# Side-chain swaps in a minibinder against LexA

The starting design was a helical, 63-residue minibinder set against strands near the C-terminus of the repressor LexA from a Chlamydiia bacterium.

Target sequence: MHGLTQKQRTLLDFIKQCDAMPSYRTIQRKFAYASVSTVAGHIAALKKKGYLPLPKTEDGACSVPIIGVFAEGKPLELNVRSTSVVWTAKRRETLYALHVQSAQEHILEGDILVIATSTEPCDQMLCLVEIDGNAHLRRTALEGPYIRLVALSGEEQIVAKDDIIIRAHILEIIRRL

Starting binder: GDDAFIARFIPQHPSLMRGVEDPAEELRRLLAEIRARFGPVPPEQIPDRSLARLFRRAVAARR

Here is the predicted structure of the unmutated complex.
Amino acid sequence: MHGLTQKQRTLLDFIKQCDAMPSYRTIQRKFAYASVSTVAGHIAALKKKGYLPLPKTEDGACSVPIIGVFAEGKPLELNVRSTSVVWTAKRRETLYALHVQSAQEHILEGDILVIATSTEPCDQMLCLVEIDGNAHLRRTALEGPYIRLVALSGEEQIVAKDDIIIRAHILEIIRRL
Amino acid sequence: GDDAFIARFIPQHPSLMRGVEDPAEELRRLLAEIRARFGPVPPEQIPDRSLARLFRRAVAARR
Repeated sequence: MHGLTQKQRTLLDFIKQCDAMPSYRTIQRKFAYASVSTVAGHIAALKKKGYLPLPKTEDGACSVPIIGVFAEGKPLELNVRSTSVVWTAKRRETLYALHVQSAQEHILEGDILVIATSTEPCDQMLCLVEIDGNAHLRRTALEGPYIRLVALSGEEQIVAKDDIIIRAHILEIIRRL
Repeated sequence: GDDAFIARFIPQHPSLMRGVEDPAEELRRLLAEIRARFGPVPPEQIPDRSLARLFRRAVAARR
């Protein structure tokens, strides 16, 4: 929840639990806000930061915008004006997708990566990381000031934690034949 | 091994070694610290730039 206040984070979590967008009065009563205008301010902030509206579809699938292109070892190319989407059953706060432009091991050109933005390493997940401005797919293991990076090939590197930026966790690889 | 790697690394980074009493010992200590956390790590798994930055930070912390 990058850039959200604690109140905004709590509100977002509540909205996610609802079958439909709750009314501003429902939110006001739930959280004991003094006025509906306070609720409107928090909702506007969530919309401005891209957390609302929630991506919802029938049958529980979510529409996920394709916002750019990934190629191993090259800068991440973002195109926020794209209207292309992909559908996923994954449930996360904010999901995006990237086109894969170059093959790497079992990931092929034309694949779609469904990602959840995060700045935190996760030992069990493949992460999108930036090293010297270039994007990479790596599994990560953080130990103190060091981080082990494991490529899809199995090649390993140990780097300073501060030499990389974690951008996202990879949730799903979608391939259309 | 480590001795051959250290012998190659030190001459490639002369400004990094300025004011360092025993650069080889500092590198051995840094490699040992990494290995205590991650197990047997060949020095080739540490990119040159990253090792240089880690070395610089380790030397600064001792002063």

The binder's second helix laid L30, E33, I34, R37 and F38 around target Y146, with I34 and F38 also reaching target I158. The following loop ran along target E156 to V159, and the third helix faced target D132, D162 and D163. All structures and effects on binding described here were computational judgments, not measurements.

## Step 1: L30→E

The swap L30→E, in the binder's second helix, was predicted to improve binding. Leucine had simply rested against target Y146. Glutamate kept that contact and added a hydrogen bond to the tyrosine, while binder E33 lost its own. Position 30 may have been the better place from which to meet the tyrosine hydroxyl. This variant became the parent sequence.

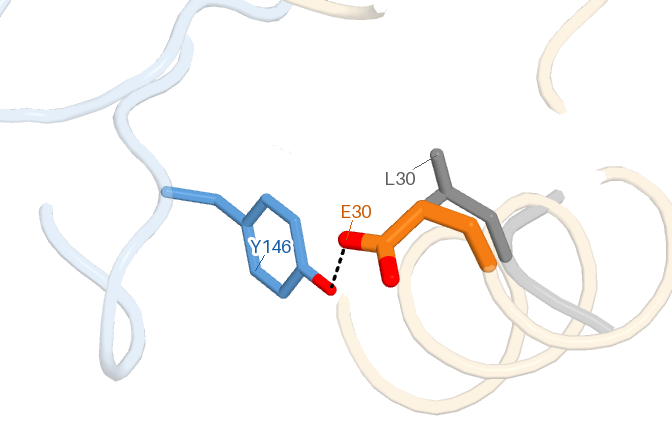
Binder L30→E beside target Y146, with the old side chain gray, the new one orange and the target blue. Here and below, any dashes link polar atoms that lie close in one sampled model; the text follows the consensus of the predictions, so the two can differ.

## Step 2: P42→S and R57→Y

Together, P42→S and R57→Y improved predicted binding, and both were carried forward. Loop position 42 had no lasting contact with the target in either form. In the third helix, tyrosine replaced arginine's salt bridge to target D162 with a hydrogen bond. Binder S50 and R53 gained packing against target A160 and D162, respectively. Binder Q45 traded packing on target E156 for a hydrogen bond to its backbone, and binder P47 left target Q157. Neither swap could be credited alone.

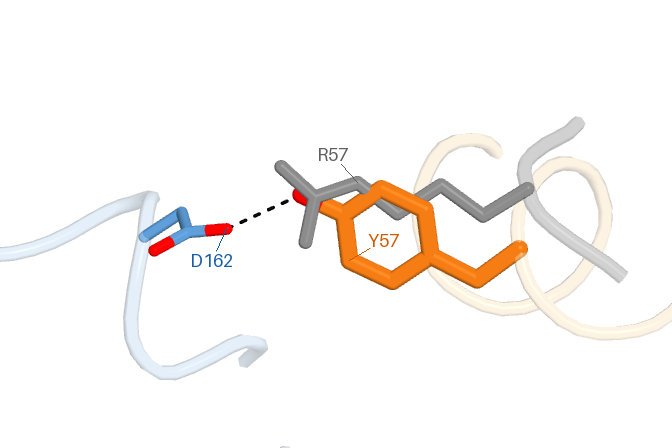
Binder R57→Y beside target D162.

## Step 3: D48→E

With D48→E in the third helix, predicted binding was essentially unchanged. Neither acid engaged the target steadily, so lengthening the side chain at the same charge probably mattered little. The parent sequence kept D48.

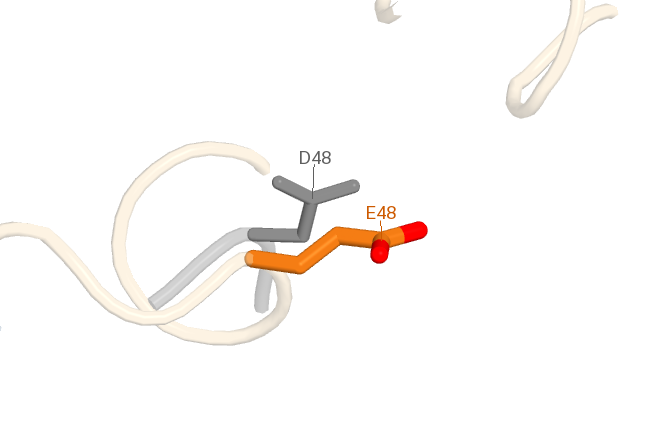
Binder D48→E, with no target residue near enough to draw.

## Step 4: F38→L

F38→L, in the second helix, was predicted to impair binding severely. Phenylalanine had nestled among target E143, Y146, R148 and I158, whereas the leucine variant could not be placed reliably. Leucine is hydrophobic but smaller and branched, which suggested that this site needed the reach and flat face of the ring. F38 stayed.

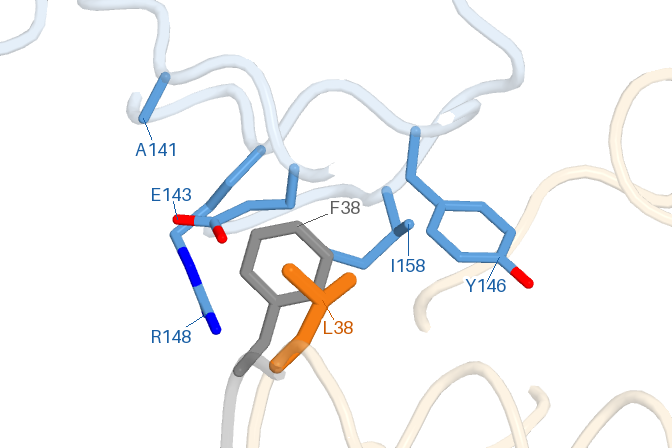
Binder F38→L among target A141, E143, Y146, R148 and I158.

## Step 5: I34→V and R37→L

Pairing I34→V with R37→L in the second helix greatly impaired predicted binding. Valine still met target Y146 and I158, and leucine still met target E143 and Y146, but the binder shifted on the target. The shorter side chains may have reached the same partners only at the expense of the overall fit. Neither was kept.

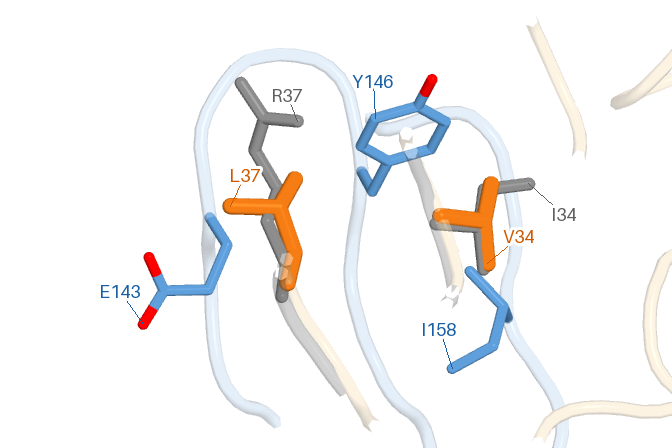
Binder I34→V and R37→L with target E143, Y146 and I158.

## Step 6: I34→M and R37→F

At the same positions, I34→M and R37→F were predicted to impair binding sharply and were dropped. The original residues had together covered target E143, Y146 and I158, but the variant had no dependable placement from which to read new contacts. Hydrophobic character alone appeared insufficient for this pair of positions.

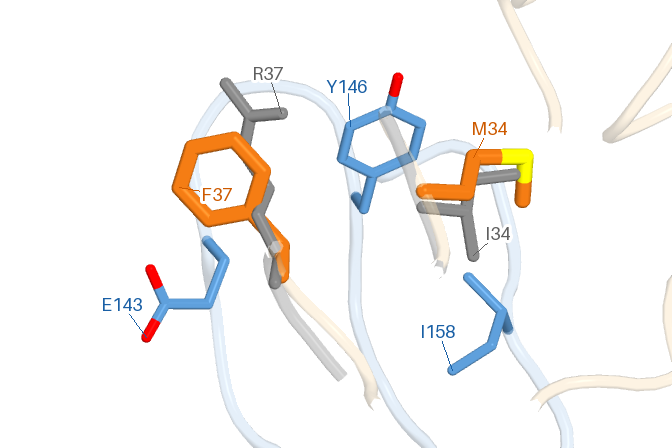
Binder I34→M and R37→F, overlaid on the parent pose, with target E143, Y146 and I158.

## Step 7: Q45→E

The loop swap Q45→E strongly impaired computed binding. Glutamine had hydrogen-bonded to the backbone of target E156, while its own backbone paired with target I158. With glutamate, the binder's position became uncertain. Glutamate has nearly the same shape, but lacks the amide's hydrogen-bond donor and would bring negative charge near target E156. Either difference could explain the result, and Q45 was retained.

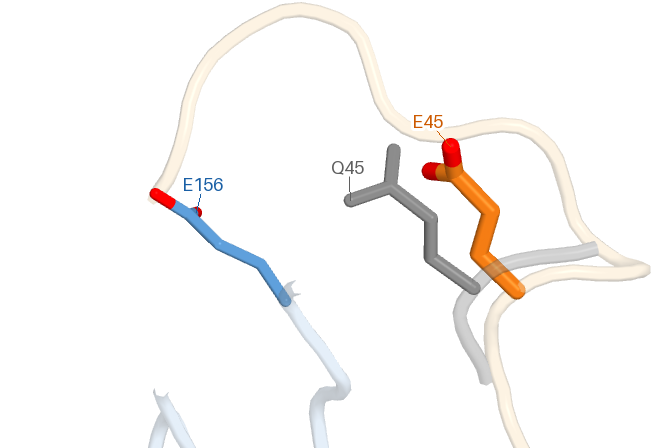
Binder Q45→E next to target E156.

## Step 8: I34→Y and S50→K

Combining I34→Y with S50→K was predicted to impair binding heavily, and no convincing complex emerged. In the parent sequence, I34 touched target Y146 and I158. The small S50, in the third helix, sat against target V159 and A160, hydrogen-bonding to the A160 backbone and to D163. Either larger replacement might have crowded the interface, and both were discarded.

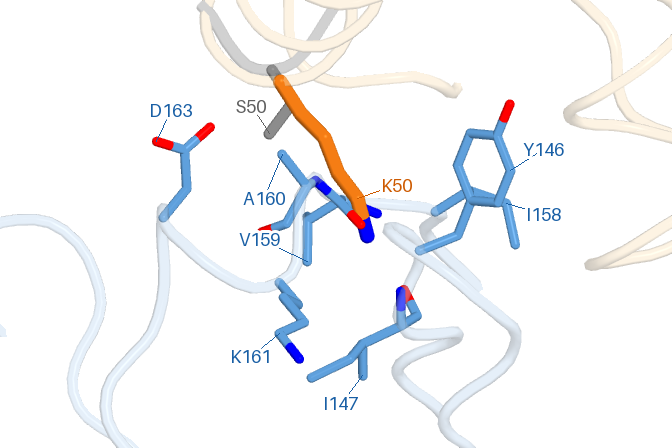
Binder S50→K, overlaid on the parent pose, with target residues including V159, A160 and D163.

## Step 9: R37→L and F38→M

R37→L with F38→M impaired predicted binding. Both new side chains kept their predecessors' partners, and M38 added a backbone hydrogen bond to target R148. Elsewhere, binder E30 stopped packing against target Y146, binder I34 left target I158, and binder Q45 lost its bond to the backbone of target E156. Flexible methionine may have filled the ring's space better than leucine did in step 4, but the parent sequence stood.

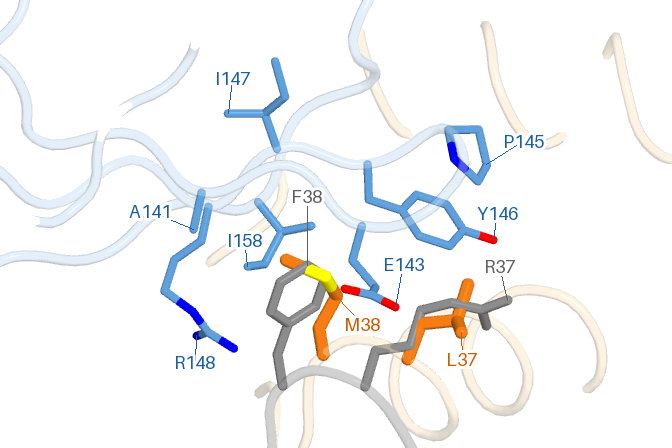
Binder R37→L and F38→M with target residues including E143, Y146, R148 and I158.

## Step 10: Q45→S and Y57→K

The swaps Q45→S and Y57→K were predicted to impair binding and were not adopted. Serine preserved the main-chain pairing with target I158 but lost the bond to the backbone of target E156, probably for lack of reach. Lysine formed a salt bridge with target D162 in place of tyrosine's hydrogen bond. The cost could have come from either position.

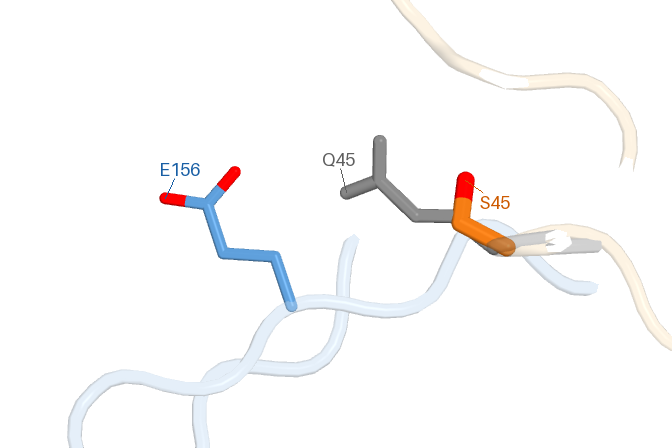
Binder Q45→S next to target E156.

## Step 11: Q45→Y and R53→H

Introducing Q45→Y and R53→H severely impaired modelled binding and left the arrangement of the complex in doubt. In the third helix, R53 had leaned on target A160, D162 and D163 and formed a salt bridge with D163. Histidine, shorter and mostly neutral, was unlikely to reproduce this, and tyrosine may have fitted poorly where glutamine had bonded to target E156. Both were set aside.

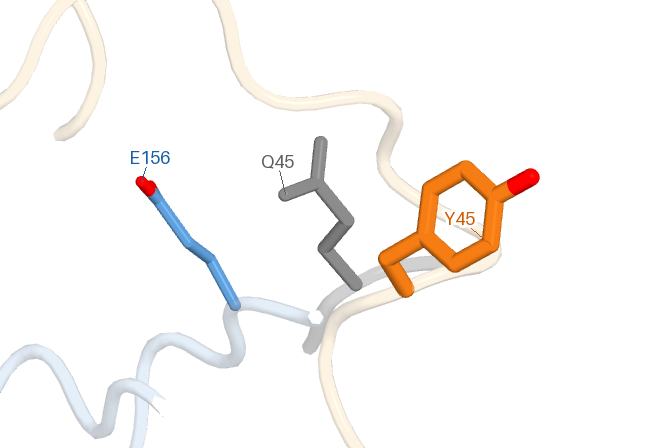
Binder Q45→Y, overlaid on the parent pose, near target E156.

## Step 12: F38→E and I46→F

For F38→E with I46→F, binding was predicted to be greatly impaired, and neither was kept. No trustworthy placement was found. Glutamate put a charge where the ring had lain against target Y146 and I158, close to acidic E143, which was a plausible cause. Loop residue I46 had only grazed target I158, though extra bulk there could also have contributed.

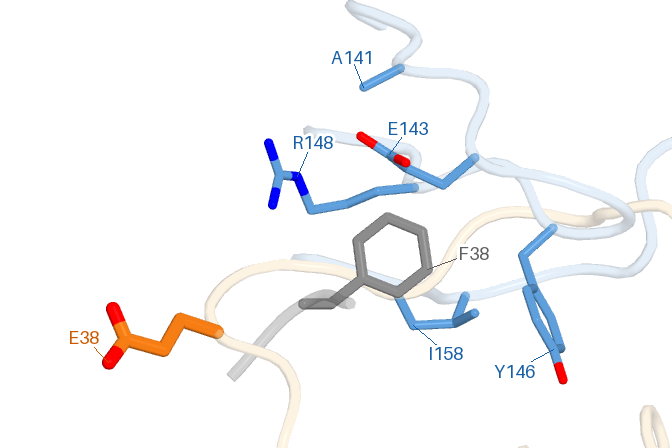
Binder F38→E, overlaid on the parent pose, among target A141, E143, Y146, R148 and I158.

## Step 13: I34→M and P47→F

I34→M and P47→F together impaired predicted binding by a wide margin. In the loop, proline had touched only target V159; phenylalanine also reached I131 and Q157 and made a main-chain hydrogen bond with I158. However, methionine kept target Y146 while losing I158, and binder E30 no longer packed against Y146. The new loop contacts seemingly did not offset poorer helix packing or the loss of proline's rigidity. The parent sequence was unchanged.

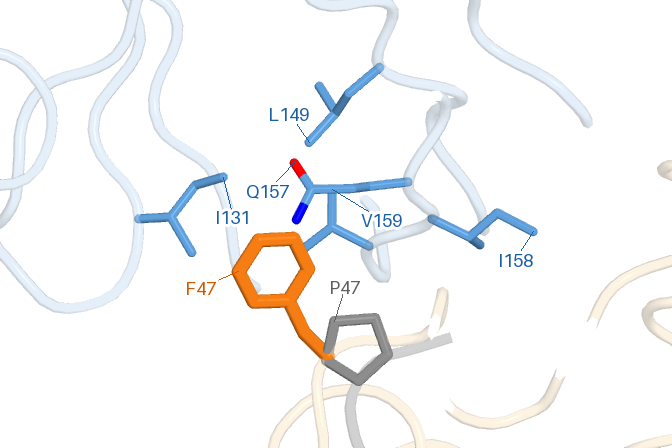
Binder P47→F with target I131, L149, Q157, I158 and V159.

## Step 14: E30→D

The single swap E30→D was predicted to impair binding markedly. Glutamate had both packed against and hydrogen-bonded to target Y146, whereas aspartate scarcely reached it. Because the charge was the same, this large effect pointed to side-chain length. E30 remained.

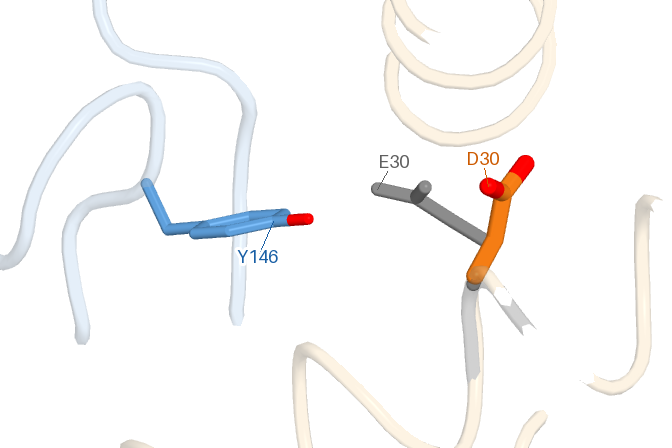
Binder E30→D beside target Y146.

## Step 15: G1→S and P11→A

G1→S at the binder's N-terminus and P11→A in its first helix were predicted to improve binding, and both entered the parent sequence. Neither position held a steady target contact before or after, so contacts did not explain the gain. Alanine suits a helix better than proline and may have steadied the fold, but that swap was never tested alone.

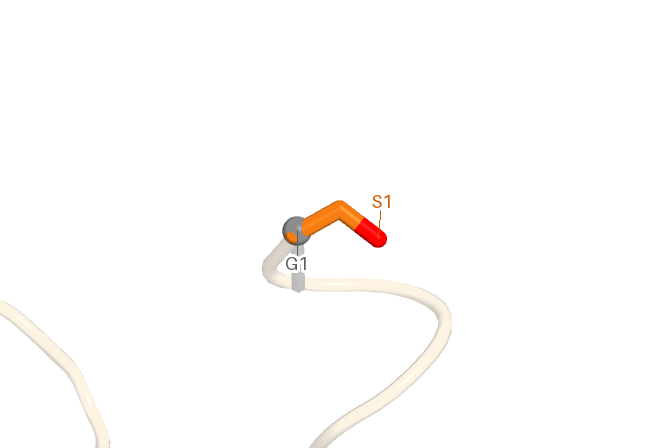
Binder G1→S, with no target residue near enough to draw.

## Step 16: R37→E and E44→D

Applied to the new parent sequence, R37→E and E44→D drastically impaired predicted binding and were dropped. The binder could not be positioned with confidence. Arginine had lain against target E143 and Y146, while loop residue E44 had no regular partner. Repulsion between the new E37 and target E143 was a reasonable, unproven explanation.

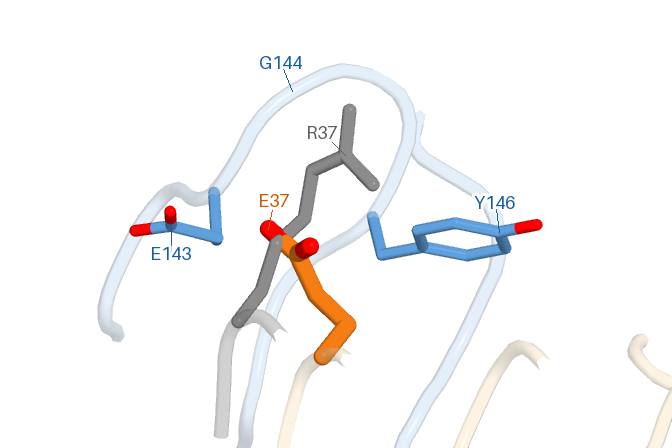
Binder R37→E near target E143, G144 and Y146.

## Step 17: Q45→D and P47→S

Two loop swaps, Q45→D and P47→S, were predicted to impair binding strongly. Aspartate kept the main-chain pairing with target I158 but lost the bond to E156. Serine stayed against target V159 and added its own main-chain bond to I158. Binder F38 gained contact with target I147 and a backbone bond to R148. Meanwhile, binder R37 left target Y146, binder V41 left target I158, and binder S50 lost its backbone bond to target D163. The altered loop appeared to disturb both flanking helices, and it was not carried forward.

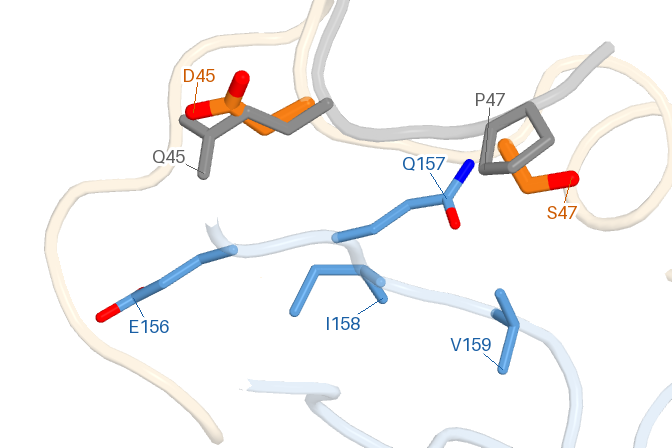
Binder Q45→D and P47→S along target E156, Q157, I158 and V159.

## Step 18: I46→E and L54→Y

With I46→E and L54→Y, computed binding was severely impaired, and no reliable bound arrangement appeared. In the third helix, L54 had fitted against target P145, Y146 and A160, where tyrosine may have been too large. Glutamate also put a charge at a hydrophobic loop position that had brushed target I158. The effects could not be separated, and neither swap was kept.

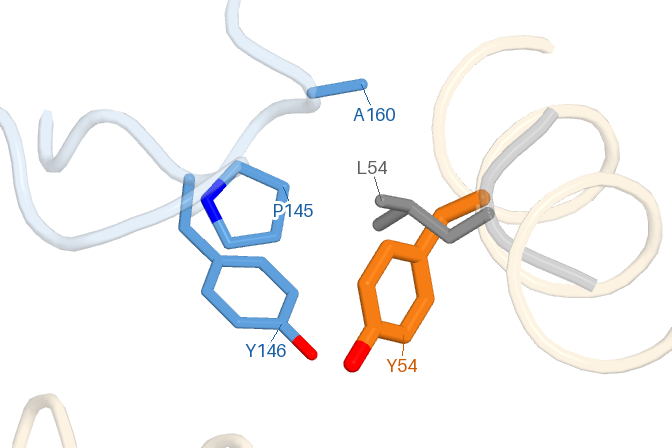
Binder L54→Y, overlaid on the parent pose, with target P145, Y146 and A160.

## The resulting design

The best design carried G1→S, P11→A, L30→E, P42→S and R57→Y. It was predicted to bind far better than the starting design, with a confidently modelled interface.

Final binder: SDDAFIARFIAQHPSLMRGVEDPAEELRRELAEIRARFGPVSPEQIPDRSLARLFRYAVAARR

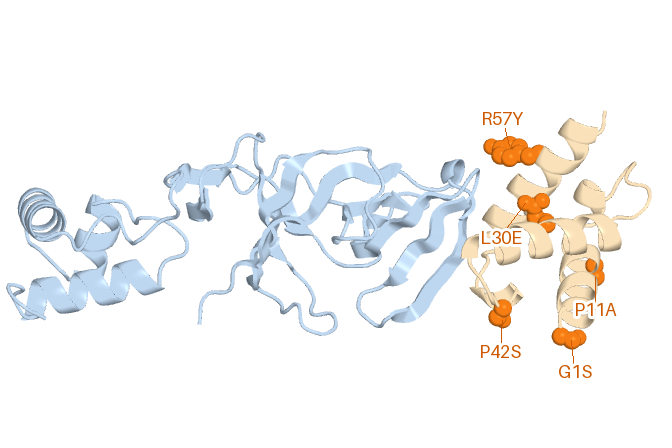
The whole final complex, with the target pale blue, the binder pale orange and the side chains that differ from the start as orange spheres.

## What the predictions favored

The predictions favored a close fit around target Y146 and I158. Single swaps gave the clearest evidence: binder position 30 preferred glutamate, long enough to hydrogen-bond to the tyrosine; position 38 preferred the phenylalanine ring; and position 45 preferred glutamine's neutral amide beside the backbone of target E156.

Paired swaps supported, less directly, keeping the binder's branched I34, long and positive R37, and rigid P47. In the third helix, the favored combination was a small polar S50 and a positive R53 at target D163, a medium-sized hydrophobic L54 against target P145, Y146 and A160, and Y57 bonded to target D162. Binder V41 on target I158 and the salt bridge from binder R49 to target D132 were also present, but those positions were never varied.

The predictions argued against shortening the side chains around target Y146, placing acids at binder positions 37, 38 or 45, and adding bulk at 34, 50 or 54. They favored preserving the fit of both helices and the connecting loop over gaining extra contacts at any one spot.